Mutations of a minibinder against a Brassica reverse transcriptase zinc-binding domain-containing protein

Target sequence: METRARLFFECSYSASVWEHLTKGILRSEFTNIWSEVVLLITERHNDKKRLFCIRYAFQACIHAVWRVRNKIRHGEKLVHVQSLKKFIDKGIRNKLSLLRSKGGKGWEDIFQYWFATRM

Starting binder sequence: MSEKKEKIFEKKSKKLKELVKELKEYLKERGDDGDDEKLEEALEKAFTVMFEIFDYIGLDYEPGGDGISPKNFTELLKIVEELFEEVAKLM

In silico complex, binder last:
Amino acid sequence: METRARLFFECSYSASVWEHLTKGILRSEFTNIWSEVVLLITERHNDKKRLFCIRYAFQACIHAVWRVRNKIRHGEKLVHVQSLKKFIDKGIRNKLSLLRSKGGKGWEDIFQYWFATRM
Amino acid sequence: MSEKKEKIFEKKSKKLKELVKELKEYLKERGDDGDDEKLEEALEKAFTVMFEIFDYIGLDYEPGGDGISPKNFTELLKIVEELFEEVAKLM
């Protein structure tokens, strides 16, 4: 519980992004506590679309936060969190659209599920 | 996830574990300079491999398939937690 990993993931900036991406999927089960998120994404679930979207949101959140950290290191100002959320939304939309366009089984279902769970 | 993909995942996870170990050893040696370019190179190497692993399991994960075993994913996330602990020391 007192690991420094929670500081990277659980800070208010990261937590706001995580909530934005996952609140509509998780609803009453929403958590931003690192140990609970780890259990959430590693446990087997019957709803594989939901699990995929949670895992994808997890990596997208981490990637975006890391990118912001690198920009700040290079002298850029902290991006307002709402702008970051819009950037992430666009990136996920573009990626899921690409996967859907390739015609792989189930990507249409993933696409529809993701957008149905936006808040 | 197929046995072949699971073995590739395991190899990638082992690589990340080695990079995190090297990062931890470097931090013990270097002392107090937060702007050390070697430190940032080590961090970037570890994060790059981590994102490659995330992309690997996300892109090759069939919707409706079993995916990465819970055991292997749990082991990966232990390594990621160690990496985040090192990053937190710099914040």
């Amino acid at each position: 519980m007192e690991t420094r990993a929670r500081l990277f993931f659980e800070c208010s900036y990261s937590a706001s992004v995580w909530e934005h991406l996952t609140k509509g999927i998780l609803r009453s089960e929403f958590t931003n506590i690192w140990s609970e998120v780890v259990l959430l994404i590693t446990e087997r679930h019957n709803d594989k679309k939901r699990l995929f979207c949670i895992r994808y949101a997890f990596q997208a959140c981490i990637h975006a936060v890391w990118r912001v950290r690198n920009k700040i290191r290079h002298g850029e100002k902290l991006v307002h969190v709402q702008s970051l959320k819009k950037f992430i939304d666009k990136g996920i939309r573009n990626k899921l659209s690409l996967l859907r366009s390739k015609g792989g089984k189930g990507w249409e279902d993933i696409f529809q599920y993701w957008f149905a769970t936006r808040m | 996830m197929s046995e072949k993909k699971e073995k590739i995942f395991e190899k990638k996870s082992k690589k990340l574990k080695e990079l995190v170990k090297e990062l931890k050893e470097y931090l013990k040696e270097r002392g107090d300079d937060g702007d050390d370019e070697k430190l940032e190179e080590a961090l970037e190497k570890a994060f790059t491999v981590m994102f490659e692993i995330f992309d690997y399991i996300g892109l090759d994960y069939e919707p409706g398939g079993d995916g990465i075993s819970p055991k292997n994913f749990t082991e990966l996330l232990k390594i990621v937690e160690e990496l985040f602990e090192e990053v937190a020391k710099l914040m």

All structures and outcomes described here came from computational prediction and assessment of the interface, and none was measured.

Trial 1. When V80A was introduced into the binder, predicted binding weakened sharply. Val80, in helix 3, had rested against target Trp34, whereas alanine kept no stable contact, probably being too short to reach the indole ring. Elsewhere, binder Glu40 lost its salt bridge to target Arg73, and binder Met91 met target Arg69. The starting design remained the incumbent.

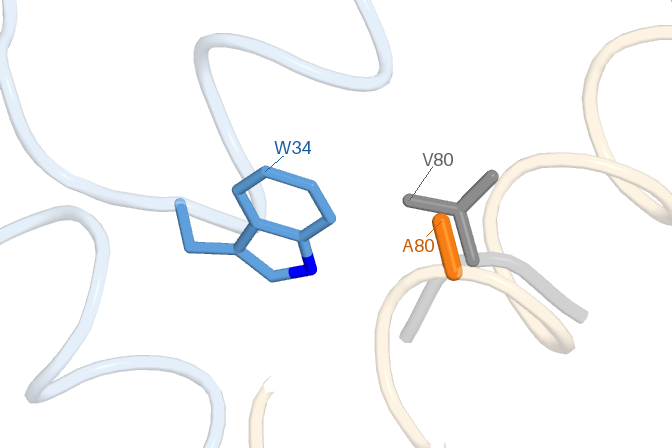
V80A beside target Trp34, with the old side chain in gray, the new one in orange and target residues in blue. Each close-up shows one of several predicted models, with close polar atoms joined by dashes; a bond that most other predictions lack is treated as absent in the text.

Trial 2. All told, the P70H variant was predicted to bind far more weakly than the incumbent. Pro70, in helix 3, had only grazed target Thr42 and Arg44. The variant could not be placed reliably on the target, so the cause remained uncertain, and the mutation was set aside.

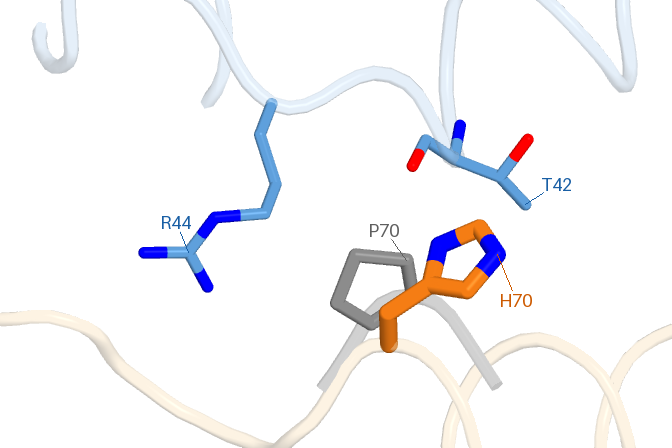
P70H with target Thr42 and Arg44.

Trial 3. Given E44Q, the binder was expected to bind much worse. Glu44, in helix 2, had brushed target Trp66, while glutamine packed against that ring and hydrogen-bonded to target Asn70. These added contacts did not explain the decline, and the incumbent stood.

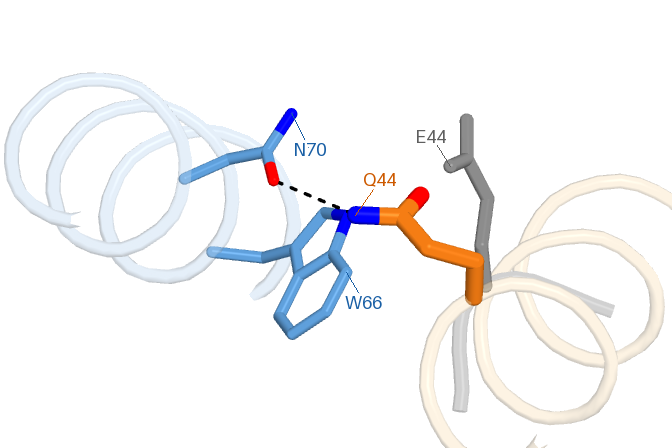
E44Q with target Trp66 and Asn70.

Trial 4. Introducing I68N greatly weakened predicted binding. Ile68 lay in a binder loop without lasting target contact, and the asparagine variant gave no trustworthy binding pose. The hydrophobic side chain may have supported the loop itself, but the contacts offered no evidence either way. The mutation was dropped.

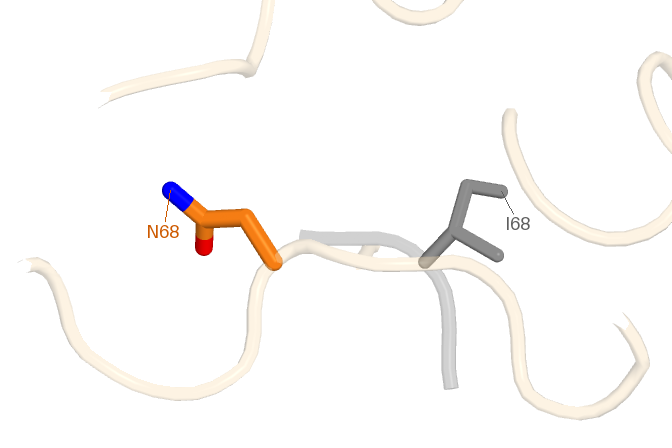
I68N, with the variant laid onto the earlier design's pose and no target residue close enough to draw.

Trial 5. Overall, the variant combining E40T, L43F, L59V and F73L was predicted to bind far more weakly. In helix 2, Glu40 had formed a salt bridge with target Arg73, but the short, neutral threonine only skimmed Arg73 and His74. Phe43 lost the leucine's faint contact with target Trp66 and Arg69, while Val59 newly grazed target Lys95. In helix 3, Phe73 had covered target Ile41, Thr42 and Arg55, of which leucine kept only Thr42. The pose also shifted. Losing the charge pair and the broad aromatic face plausibly hurt, although neither change was isolated. The incumbent was retained.

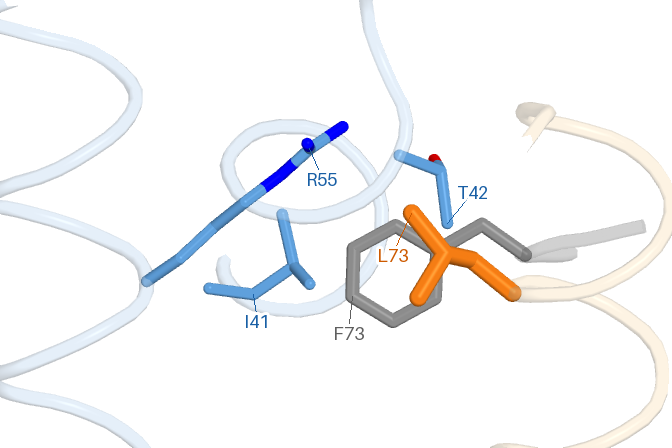
F73L with target Ile41, Thr42 and Arg55.

Trial 6. With F84M, the binder was expected to bind much worse. Phe84, in helix 3, had nestled against target Phe8, Trp34 and Ile62. A flexible methionine may suit this largely aromatic patch less well than a rigid ring, but that inference was tentative because the variant's position on the target was uncertain. Phenylalanine was kept.

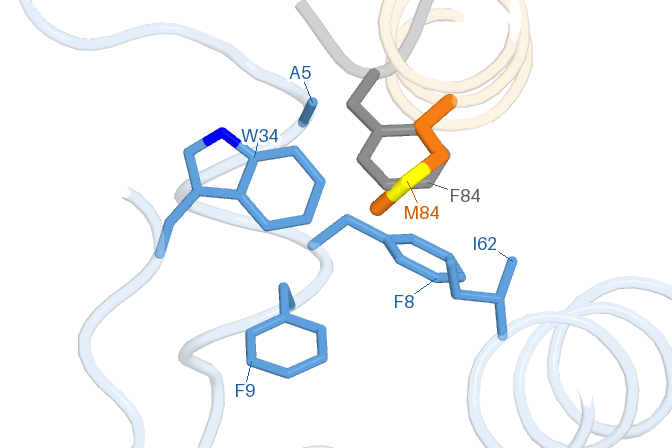
F84M with target Ala5, Phe8, Phe9, Trp34 and Ile62.

Trial 7. When P70H, F73Y, L77I and E81T were introduced together into helix 3, predicted binding improved. Where proline had made only glancing contact, His70 hydrogen-bonded to the backbone of target Thr42 and lay against Glu43 and Arg44. Tyr73 preserved the aromatic packing on target Ile41, Thr42 and Arg55. Ile77 kept the leucine's contacts with target Val38, Ile41 and Phe58 and added Thr42. Thr81 packed on target Trp34, as glutamate had, and also hydrogen-bonded to it. The pose shifted, and binder Phe54 left target Phe58.

Adding hydrogen bonds while preserving hydrophobic packing may have produced the gain, but no single mutation could be credited. P70H had fared badly alone, so its effect apparently depended on its neighbors. This variant became the incumbent, and all four mutations were carried forward.

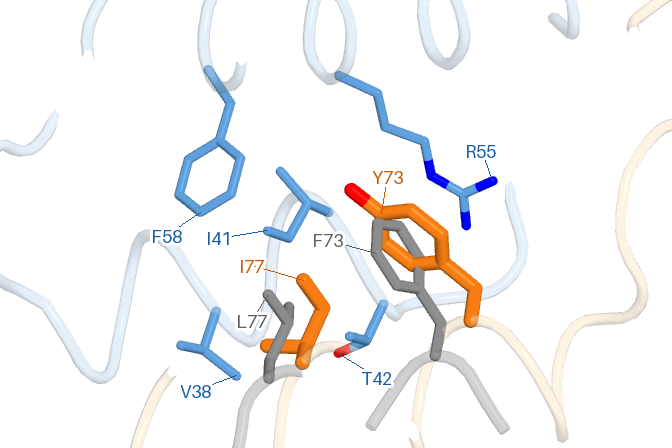
L77I and F73Y with target Val38, Ile41, Thr42, Arg55 and Phe58.

Trial 8. On balance, the M91P variant was predicted to bind about as well as the new incumbent. Neither residue held a steady target contact at the binder's C-terminus, which probably explained the tolerance. Contacts of binder Phe47 with target Phe8 and binder His70 with target Glu43 lapsed without evident cost. The mutation was not adopted.

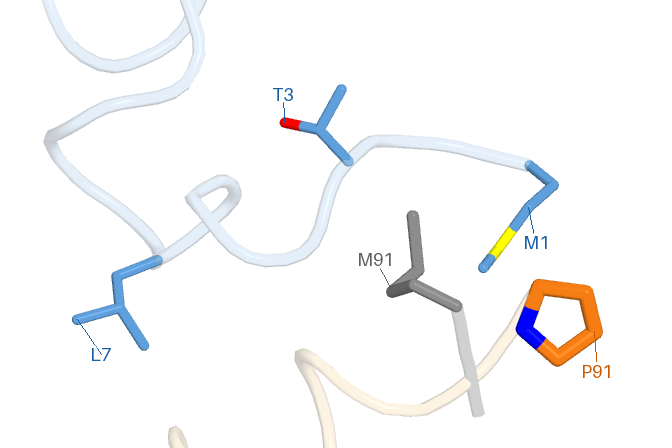
M91P with target Met1, Thr3 and Leu7.

Trial 9. Given E40Q, I68Q, F84I and E85W, the binder was expected to bind far worse. Gln40 replaced the glutamate's salt bridges to target Arg69 and Arg73 with hydrogen bonds, and Gln68 lost a slight contact with target Arg55. Ile84 still met target Phe8 and Trp34 but no longer reached Ile62. Trp85 gave up the glutamate's salt bridge to target Arg4 and found no stable partner.

Elsewhere, binder His70 and Tyr73 gained hydrogen bonds to target Arg55 and Gln59, respectively, and binder Thr74 replaced Tyr73 against target Thr42. The binder's loop lost contact between Pro63 and target Trp107, and between Asp66 and target Lys48. Weaker charge pairing and a smaller residue at position 84 were plausible causes that could not be separated. The incumbent stood.

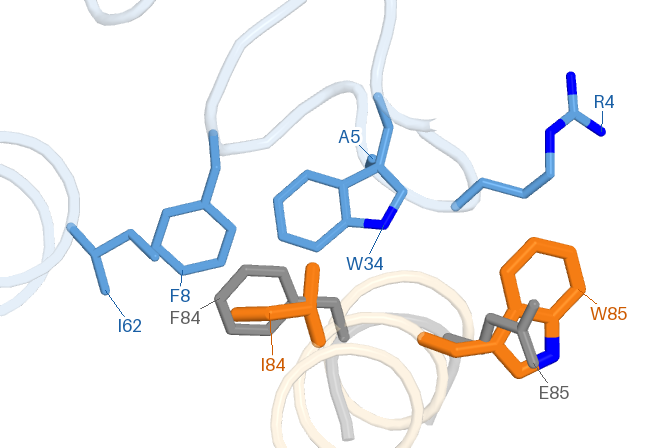
F84I and E85W with target Arg4, Ala5, Phe8, Trp34 and Ile62.

Trial 10. Introducing K89I left predicted binding about the same. Lys89, late in helix 3, had only brushed target Glu2, and isoleucine made no lasting contact. The position appeared too peripheral for either charge or hydrophobicity to matter, and lysine was retained.

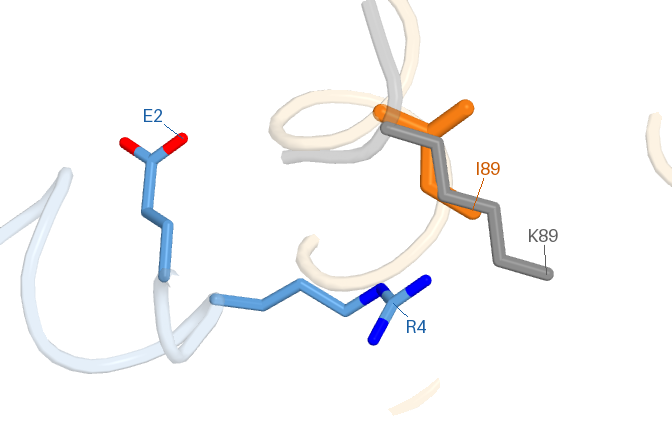
K89I with target Glu2 and Arg4.

Trial 11. All told, the D66R variant was predicted to bind much like the incumbent. Asp66, in the binder's loop, had formed a salt bridge with target Lys48. Arginine made no stable contact, and binder Pro63 also left target Trp107. The tolerated charge reversal suggested that this bridge contributed little, as is common for ion pairs exposed to water. The incumbent was unchanged.

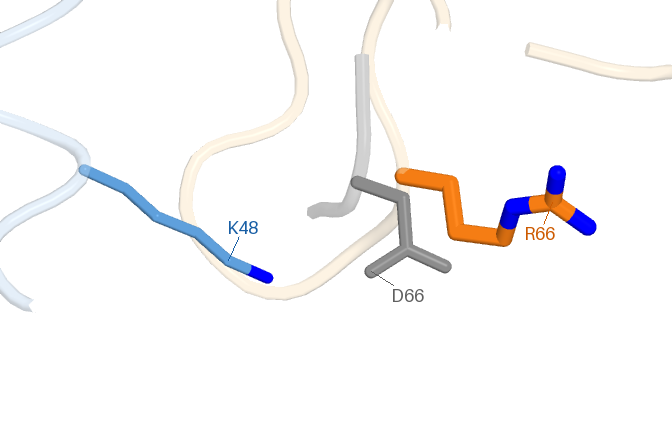
D66R with target Lys48.

Trial 12. With G58V, the binder was expected to bind better. Gly58, in helix 2, had scarcely reached target Phe52 and Trp107, whereas valine packed against Phe52 and Tyr56. Backbone hydrogen bonds also appeared between binder Phe54 and target Gln59 and between binder Gly64 and target Lys48, while binder His70 left target Glu43. The valine probably filled space beside the aromatic rings that glycine had left empty, burying more nonpolar surface. This variant became the incumbent.

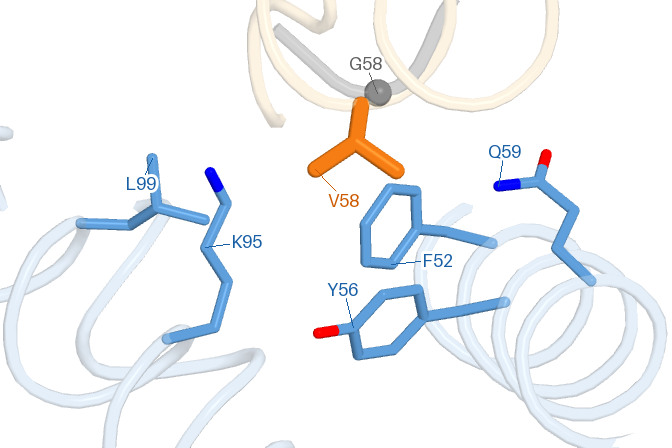
G58V with target Phe52, Tyr56, Gln59, Lys95 and Leu99.

Trial 13. When E40Q, H70Q, I77Y and M91D were introduced, predicted binding fell steeply. Gln40 hydrogen-bonded to target Arg73 but lost the salt bridges to Arg69 and Arg73. Gln70 traded the histidine's packing on target Arg44 for hydrogen bonds to the backbone of Thr42 and Arg44. Tyr77 kept target Ile41, Thr42 and Phe58 but lost Val38, and Asp91 newly grazed target Glu2. Binder Tyr73 also left target Ile41, while binder Val80 met target Trp34. The bulky tyrosine may have disturbed a site suited to a compact aliphatic residue, and neutralizing Glu40 may have added to the loss. None of the mutations was kept.

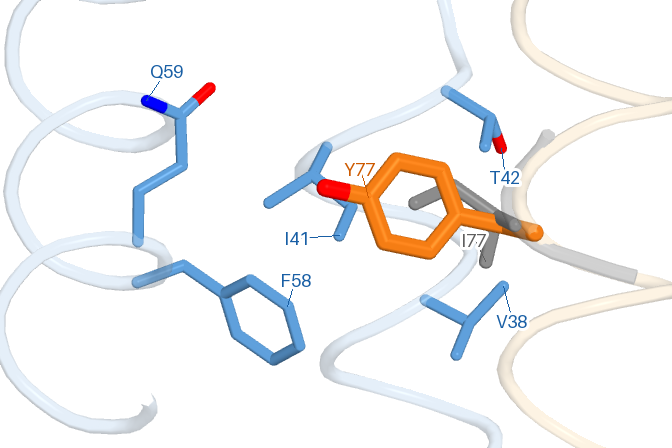
I77Y with target Val38, Ile41, Thr42, Phe58 and Gln59.

Trial 14. Overall, the F47D variant was predicted to bind more weakly. Phe47, in helix 2, had lain against target Trp66, and aspartate both packed on it and hydrogen-bonded to it. Binder Met50 and Leu83 also reached Trp66. Binder Glu40 gained a hydrogen bond to target His74 but lost its salt bridge to Arg69 and its packing on Arg73. The new contacts probably could not offset exchanging an aromatic ring for a carboxylate, which is costly to strip of water. Phenylalanine was retained.

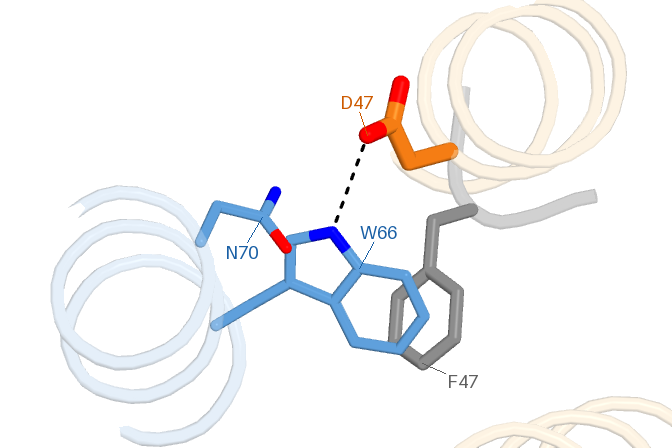
F47D with target Trp66 and Asn70.

Trial 15. Given M91D alone, the binder was expected to bind about as before. The terminal methionine had no steady partner, aspartate merely skimmed target Ala5, and binder Ala88 lost contact with target Arg4. This suggested that the decline in trial 13 arose mainly from the other mutations. The incumbent stood.

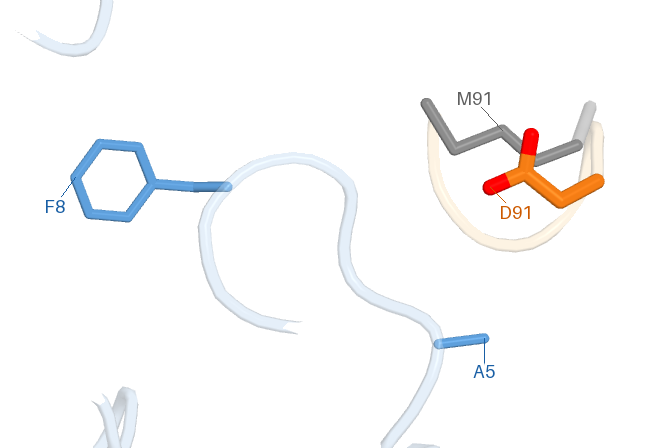
M91D with target Ala5 and Phe8.

Trial 16. Introducing G64E left predicted binding essentially unchanged. The backbone of Gly64, in the binder's loop, had hydrogen-bonded to target Lys48, whereas glutamate bonded to the backbone of target Gly106. One polar contact apparently compensated for the other, and glycine was kept.

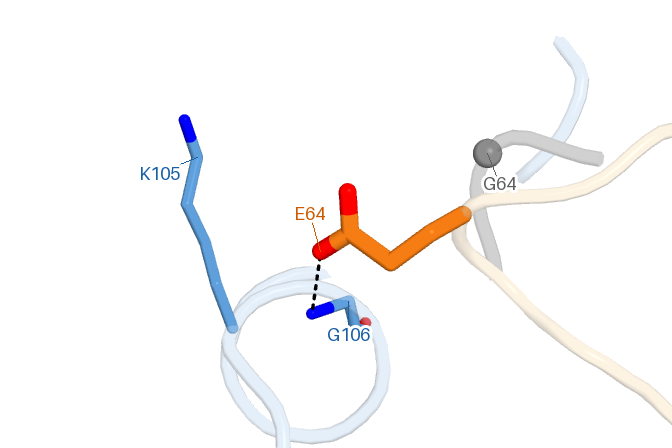
G64E with target Lys105 and Gly106.

Trial 17. On balance, the E85K variant was predicted to bind about as well as the incumbent. In this design, Glu85 of helix 3 only brushed target Arg4 and Ala5, and lysine grazed target Leu7 instead. Binder Val80 gained contact with target Trp34. Charge seemed unimportant at this marginal position, and the mutation was not adopted.

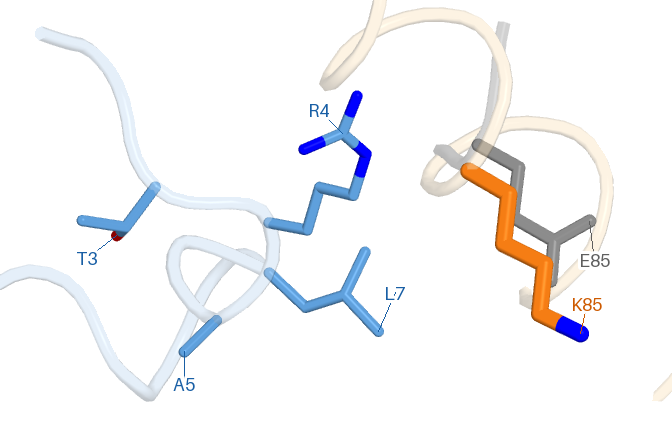
E85K with target Thr3, Arg4, Ala5 and Leu7.

The best design overall was that of trial 12, carrying G58V, P70H, F73Y, L77I and E81T. Its interface was modelled with confidence, and it was predicted to bind far better than the starting design.

Final binder sequence: MSEKKEKIFEKKSKKLKELVKELKEYLKERGDDGDDEKLEEALEKAFTVMFEIFDYIVLDYEPGGDGISHKNYTELIKIVTELFEEVAKLM

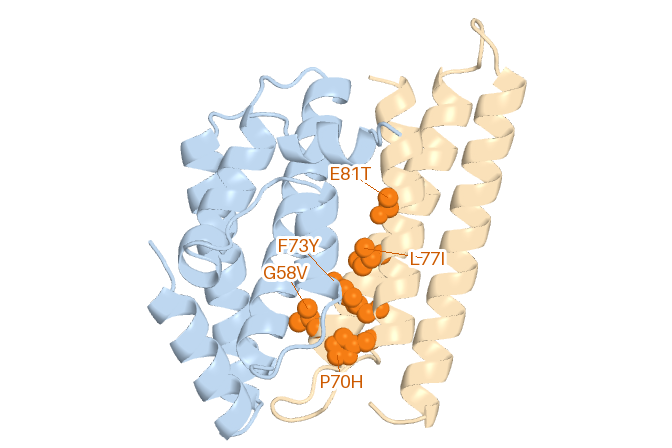
The whole final complex, with the target in pale blue, the binder in pale orange and side chains differing from the start as orange spheres.

The predictions favored broad hydrophobic packing from binder helices 2 and 3. They favored aromatic rings at binder position 47 against target Trp66 and at position 84 against target Phe8, Trp34 and Ile62, together with a small hydrophobic side chain at position 58 against target Phe52 and Tyr56. Less certainly, since these changes came in groups, they favored an aromatic residue at 73 and a compact aliphatic one at 77 around target Ile41 and Thr42, accompanied by His70 and a hydrogen-bonding Thr81. An acid at position 40 appeared to suit target Arg69 and Arg73. Binder Phe51, Phe54, Tyr61 and Pro63 also carried the interface but were never varied.

The predictions disfavored a carboxylate at binder position 47, replacing the ring at 84, shortening Val80, and the E44Q and I68N mutations. The substitutions tried singly at positions 64, 66, 85, 89 and 91 made little difference. Extra hydrogen bonds did not reliably help, and the clearest predicted gain from a single mutation came from placing a nonpolar side chain beside the target's aromatic rings.